Mutating a nanobody against a Tumebacillus exonuclease domain-containing protein

The target is an exonuclease domain-containing protein from Tumebacillus, possibly a single domain of it. The binder is a nanobody (VHH), and its site centres on a strand of the target flanked by loops and helices.

Target sequence: MTYVIFDLEWVATFAKGQVPEIISIGAVKLDRDLNECGQFASFVRPKRARMLNKRTVRMTKIRPEDVRTSEDFAKVWKKFLQWIGDEEYFLLTWGPTDIRTLLANCKMHRVPLAWLRNYNDLQAEFGRLQELKNQTGLMEALEALQLKPIGAHHSAVDDARNTAQIFKSLYNKLQLVRNNHAGLLKAFAPKQPRRPSRTLSTQSRTRRGKHEERVERAGRKP

Starting nanobody: QVQLQESGGGLVQPGGSLRLSCAASGLTISFYAMGWFRQAPGKEREFVAMIIWSTGDTDYADSVKGRFTISRDNGKNTVYLQMDSLKPEDTAVYYCAAGPSVGSGYNRPRFYTSWGQGTQVTVSS

Modelled complex:
Amino acid sequence: MTYVIFDLEWVATFAKGQVPEIISIGAVKLDRDLNECGQFASFVRPKRARMLNKRTVRMTKIRPEDVRTSEDFAKVWKKFLQWIGDEEYFLLTWGPTDIRTLLANCKMHRVPLAWLRNYNDLQAEFGRLQELKNQTGLMEALEALQLKPIGAHHSAVDDARNTAQIFKSLYNKLQLVRNNHAGLLKAFAPKQPRRPSRTLSTQSRTRRGKHEERVERAGRKP
Amino acid sequence: QVQLQESGGGLVQPGGSLRLSCAASGLTISFYAMGWFRQAPGKEREFVAMIIWSTGDTDYADSVKGRFTISRDNGKNTVYLQMDSLKPEDTAVYYCAAGPSVGSGYNRPRFYTSWGQGTQVTVSS
């Protein structure tokens, strides 16, 4: 059993129905004793990212030249799954937007979902354990647990490492769910939006809703 | 706690050589890529060389290819940077770093998660 904590960066979207395209993946892998046993990091070339918007560049420090020569999502995700390996695993993120974005990108790139199994949102677990009504941002949660932030916020691999710190701190109290892929598809898979088929806008601030603040990546990435 | 400690910096004349060492503790180095970066005054930290520990695969910045060699010592958790044919423009603080061994971003400082404090290399006539 391994624990794969990952984080995504994506292009900020401004239009309803626009897919937020992933441009970075960062992850850490923990063994059954919670020792780090690997890291993964990659830029991802989006289908339309010749022109990353200024918000995305400012928030992520990822520029068009960083992603232009990178492999596309399908190839990077295949390498990610190969890196995870054959051992049983949990997938963990800070907040629900990462899994929603991931499923939208898998649909866009026709990537099969056999990898989608034991997924848990650590932000939701943190809220449950702290009896909180609102979502808590990653940096705020680190402060609440008296954990020192690692590296730069909005670096996918550093954010994954910080999420892993919280995971280790709460491990004995967590209620991790297994075999939850059917529920995840029902909750987070892209719905069939009724939109203009190919006309996308980069103005999509309403998609970030205040209820998902502090935990959204490209859409709210402070 | 992860610690990276560089050594071997110093003053050298143009055309000379230095060997930098980076000792790692608090991590299982075989799971990582080890990199060397450098920073000249007023400039951003830039990539020099990297090695994927488990495979031995290496990469170099174009400005150092053929002059610098990264290597590892299995069993000592130590990475080396042999720097030959040194030029004044190689003058910088050299940093050792540990980061992802898989993916496509490992020549970028943003993906390295553990850093040493640096060692000064000065190439001067």

Numbering is sequential along each chain, not an antibody scheme. At the start, the nanobody's CDR3 lies along target residues Q39 to F43 and reaches K61, D66, W83 and R161, while CDR1 meets target E36, C37 and Q39. Every reported effect rests on a modelled interface, so structures and outcomes alike are computed, not measured. Each round mutates the best nanobody so far, called the parent sequence, and is compared with it.

Round 1. CDR3 residue R110 packs on target F43 and K61 and hydrogen-bonds to the T60 and K61 backbone. Would R110->N bind less well than the parent sequence? Prediction: no, about as well. N110 makes no lasting contact, which suggests that the arginine's contacts add little at this stage. The parent sequence stays.

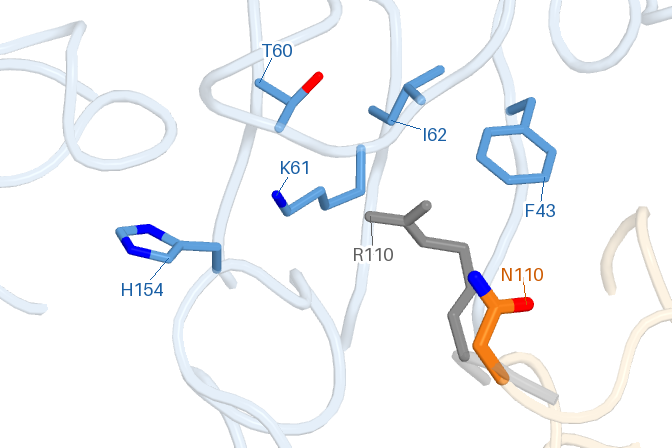
R110->N near target F43, T60 and K61, with the old side chain gray, the new one orange and target residues blue. These views use one predicted model apiece and draw its polar contacts as dashes; the text goes by what most predictions agree on, which may be fewer bonds.

Round 2. S101 in CDR3 only grazes target Q39. Is S101->T a gain, a loss or neutral for binding? Prediction: a loss, and the mutation is dropped. The variant has no reliable pose, so contacts cannot explain the result. A branched side chain may suit the loop poorly here.

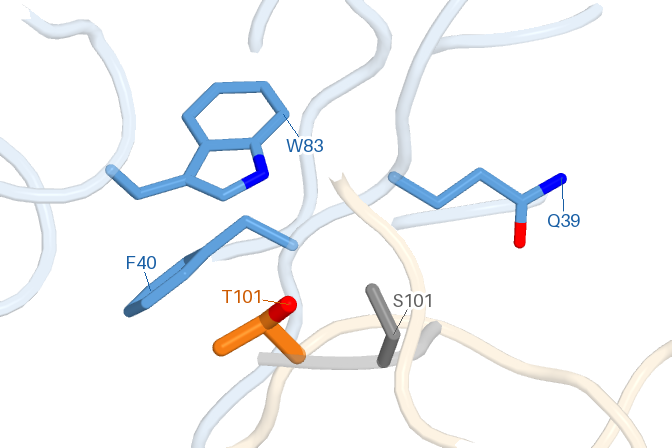
S101->T with target Q39, F40 and W83.

Round 3. F31 in CDR1 packs on target C37. Is there any binding benefit from F31->N? Prediction: yes, a large one, and the mutation is kept. N31 only brushes C37, but binder R108 gains a hydrogen bond to the target's K61 backbone, and binder R110 a salt bridge with target E9. Removing the bulky ring may let CDR3 settle better.

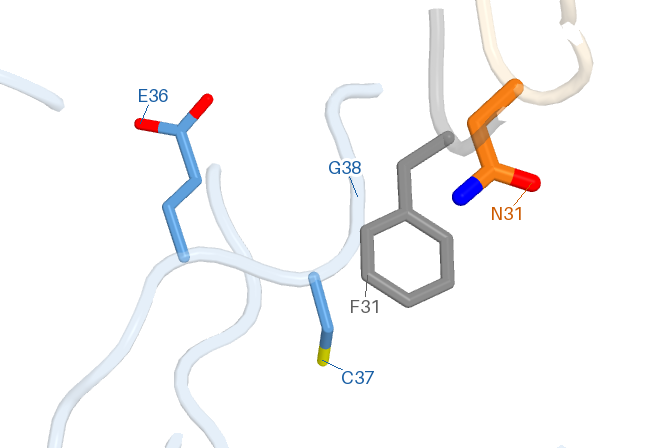
F31->N with target E36, C37 and G38.

Round 4. In CDR3, S104 hydrogen-bonds to target S42 and the backbone of A41 and F43, while F111 packs on A41. Could you tell me whether S104->P + F111->G improves affinity? Prediction: no, affinity drops, and the pair is discarded. The pose shifts, P104 merely packs on A41 and F43, and G111 has no stable contact. Proline lacks both a backbone NH and a hydroxyl, a plausible cause, though neither mutation is tested alone.

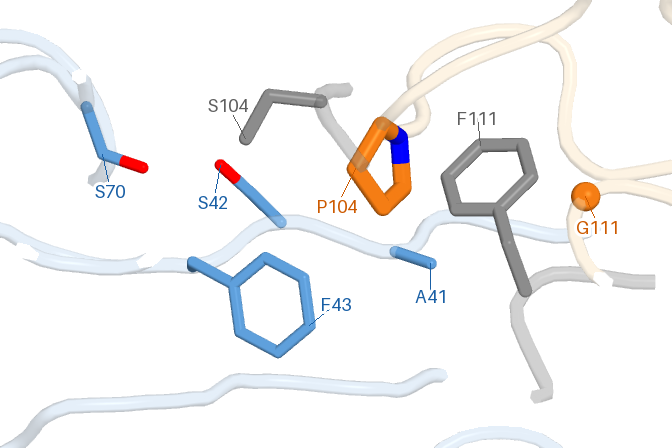
S104->P + F111->G with target A41, S42 and F43.

Round 5. G103 in CDR3 lightly touches target A41 and S42. Is G103->D likely to make the binder stickier? Prediction: no, far less sticky, so it is set aside. In a shifted pose, D103 forms a salt bridge with target K79 but sits near the like-charged E71, and binder V102 loses its hold on target F40, A41 and W83. There may be little room for a side chain here.

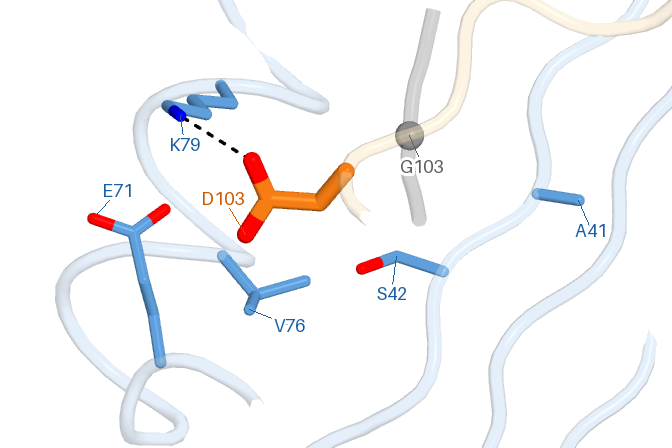
G103->D with target A41, S42, E71 and K79.

Round 6. Binder F111 packs on target A41. Would F111->Q bind less well than the parent sequence? Prediction: no, it would bind better, and it is carried forward. Q111 packs on target F43 instead. A slimmer, flexible side chain may fit this spot more easily, although the contacts say little more.

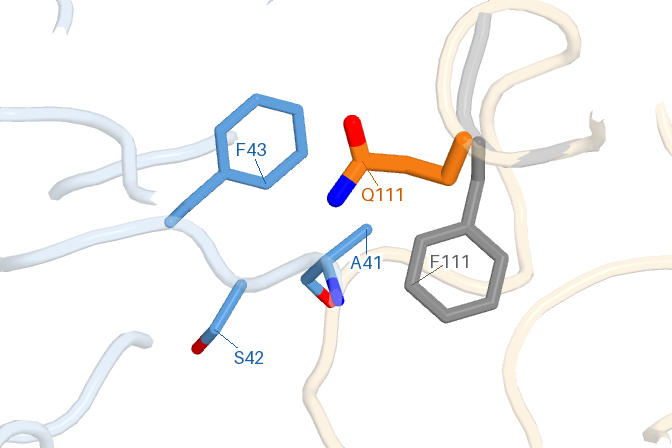
F111->Q with target A41, S42 and F43.

Round 7. G105 in CDR3 just reaches target F43. Should G105->L be labelled gain, loss or neutral? Prediction: a large loss, and the parent sequence stands. L105 packs on target F43 and D66, but binder S104 loses its bonds to target A41 and S42, and framework residue E44 loses its salt bridge with target R63. The loop probably needs glycine's small size or flexibility.

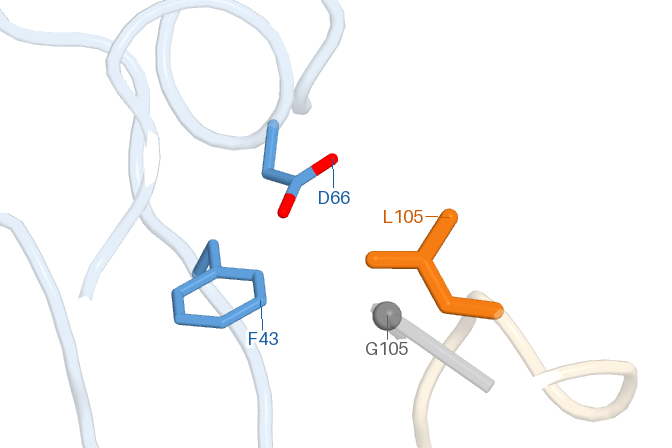
G105->L with target F43 and D66.

Round 8. Binder G105 grazes target F43, while R108 packs on F43, R63 and D66, bonds to the K61 backbone and forms a salt bridge with D66, despite the like-charged R63 nearby. Does G105->V + R108->G bring any benefit? Prediction: none. It is a severe liability and is dropped. The pose shifts and neither new residue holds a contact. Losing the arginine may hurt, but round 7 suggests that replacing G105 could be enough.

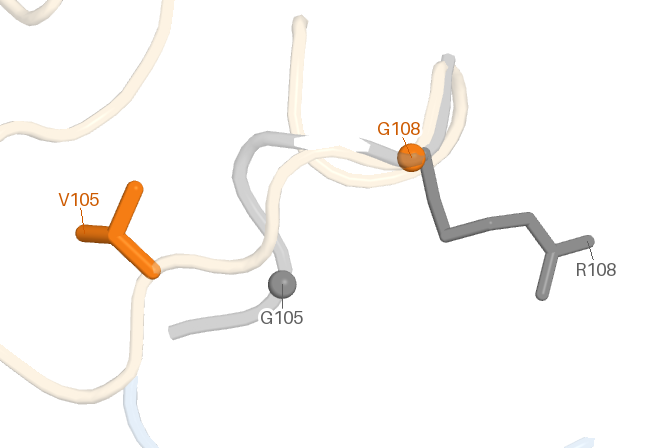
G105->V + R108->G, with the old binder laid onto the new pose and no target residue close enough to draw.

Round 9. V102 in CDR3 packs on target F40 and W83 and pairs backbone to backbone with A41. May I ask whether V102->P improves affinity? Prediction: no, affinity drops sharply, and valine stays. The pose moves, P102 scarcely meets F40 and A41, and binder S104 loses its bonds to A41 and S42. Proline probably disrupts both the strand pairing and the fit against the aromatic rings.

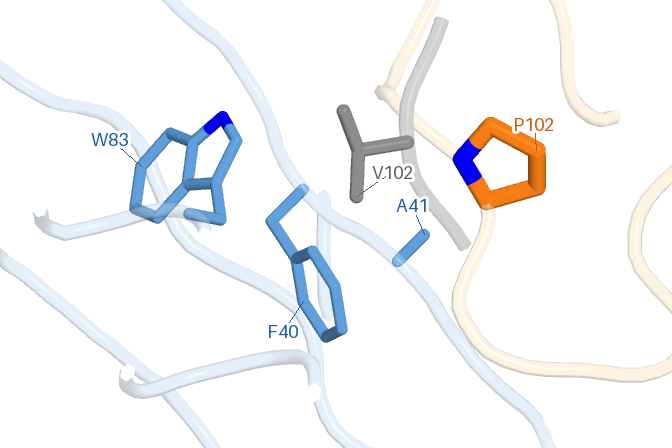
V102->P with target F40, A41 and W83.

Round 10. G99 in CDR3 makes slight contact with target Q39. Is G99->R likely to make the binder stickier? Prediction: no, much less sticky, so glycine remains. No dependable pose emerges to explain this, but a long, charged side chain may crowd the base of the loop.

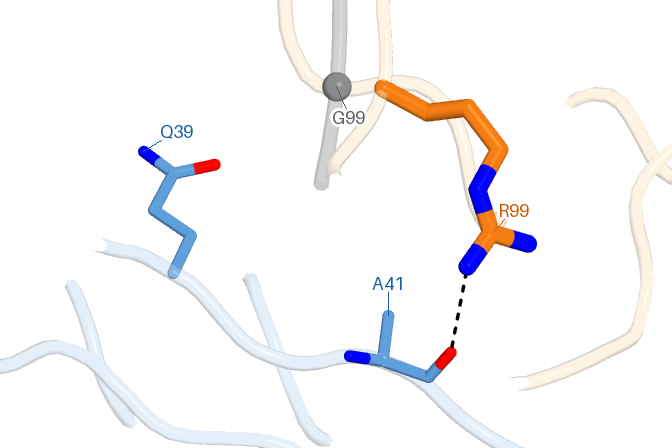
G99->R with target Q39 and A41.

Round 11. Binder R110 now forms a salt bridge with target E9, packs on F43, I62, H153 and S155, and hydrogen-bonds to T60 and S155; binder Q111 packs on F43. Would R110->L + Q111->V bind less well? Prediction: no, about as well, and the parent sequence is retained. Both new residues pack on F43, and L110 keeps its H153 and S155 contacts but loses the salt bridge. Together with round 1, this suggests that the charge at 110 is dispensable.

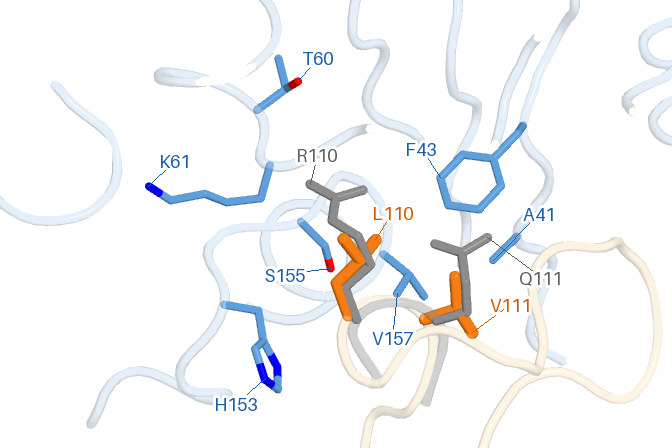
R110->L + Q111->V with target F43, K61, H153 and S155.

Round 12. Binder G103 skims target F40, A41 and S42. Is G103->L a gain, a loss or neutral? Prediction: a large loss, and it is not kept. L103 hardly touches A41, while binder V102 loses target W83 and binder S104 loses its bonds to S42 and F43. Since aspartate also fares badly, the likely problem is having a sizeable side chain here, whatever its charge.

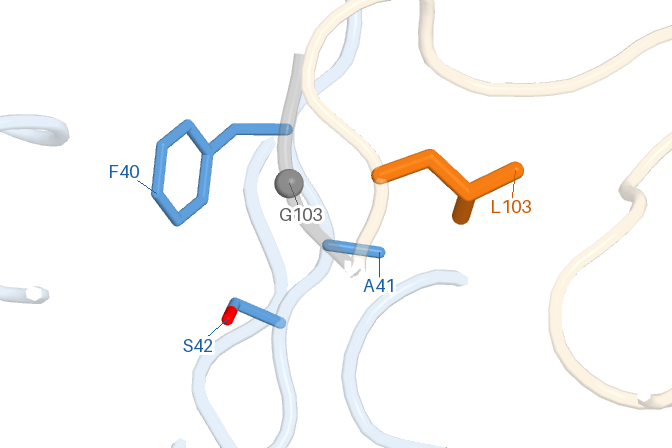
G103->L with target F40, A41 and S42.

Round 13. In CDR3, A98 has no persistent target contact, while T113 hydrogen-bonds to target Q39 and R161 and packs on both and on V157. Is there any benefit from A98->V + T113->S? Prediction: yes, and both join the parent sequence. S113 gives up some packing but adds a side-chain hydrogen bond to R161, and binder N31 now bonds to the target's C37 backbone. V98 still makes no contact but might brace the loop, so neither mutation can take sole credit.

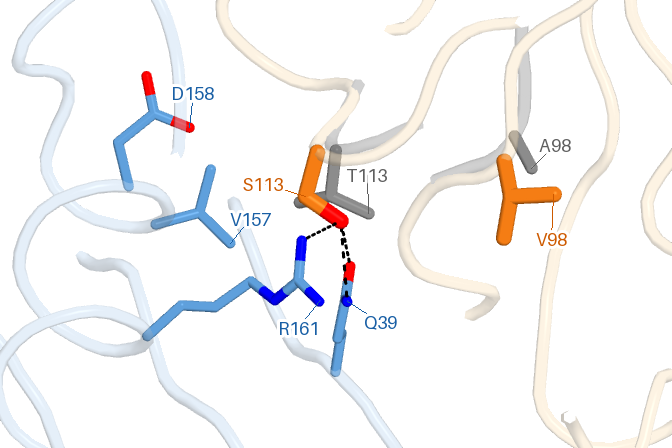
A98->V + T113->S with target Q39, V157, D158 and R161.

Round 14. P100 in CDR3 packs on target Q39, F40 and A41. Could you say whether P100->K improves affinity? Prediction: no, affinity falls steeply, and proline is kept. Without a trustworthy pose the cause is uncertain, but flexible, charged lysine may be a poor substitute for a compact ring that stiffens the loop.

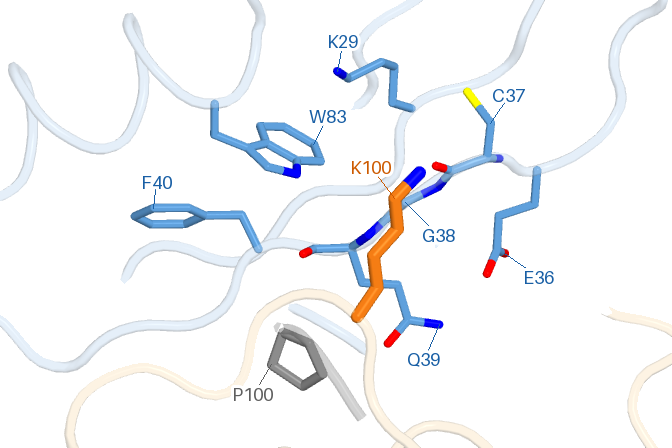
P100->K laid onto the earlier design's pose, with target Q39, F40 and W83.

Round 15. Y32 in CDR1 hydrogen-bonds to target E36 and packs on G38 and Q39. Is Y32->W likely to make the binder stickier? Prediction: no, far less sticky, so tyrosine stays. W32 packs on C37, G38 and Q39 but loses the E36 bond, and binder V102 and S104 lose their backbone pairing with target A41. The larger ring may push CDR3 out of register.

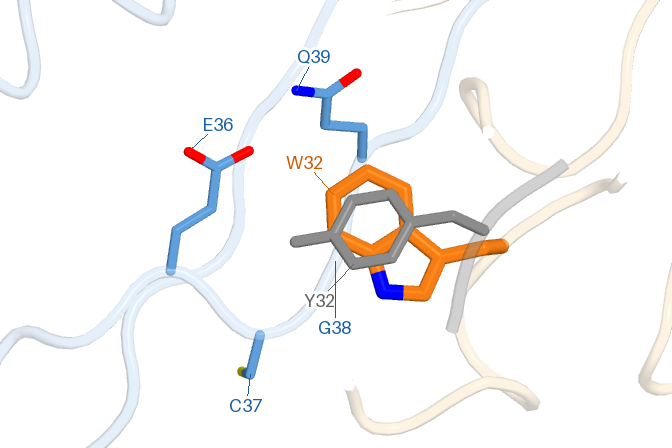
Y32->W with target E36, C37, G38 and Q39.

The best design comes from round 13 and carries F31->N + A98->V + F111->Q + T113->S. It has a confidently modelled interface and is predicted to bind far better than the starting nanobody.

Final nanobody: QVQLQESGGGLVQPGGSLRLSCAASGLTISNYAMGWFRQAPGKEREFVAMIIWSTGDTDYADSVKGRFTISRDNGKNTVYLQMDSLKPEDTAVYYCAVGPSVGSGYNRPRQYSSWGQGTQVTVSS

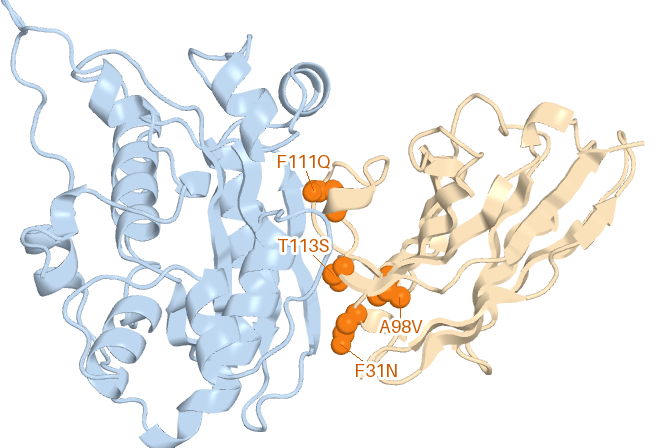
The whole final complex, with the target pale blue, the binder pale orange and side chains that differ from the start as orange spheres.

What does this target want from a binder? The predictions favor a CDR3 that pairs closely with the target's Q39 to F43 strand. That means a compact proline at binder position 100, valine at 102 against target F40 and W83, and serine at 104 bonding to A41, S42 and F43. They also favor keeping S101 and the glycines at binder positions 99, 103 and 105.

Around that core, the predictions favor asparagine over phenylalanine at binder position 31, tyrosine at 32 for its bond to target E36, and glutamine over phenylalanine at 111. Serine at 113, facing target Q39 and R161, is supported only together with V98. Binder R108 and E44 make modelled salt bridges with target D66 and R63, though neither is tested alone, while position 110 appears tolerant. The changes to avoid are added bulk at the glycines or at 32, and prolines where the binder's backbone pairs with the target. In these models, new contacts do not make up for disturbing that pairing.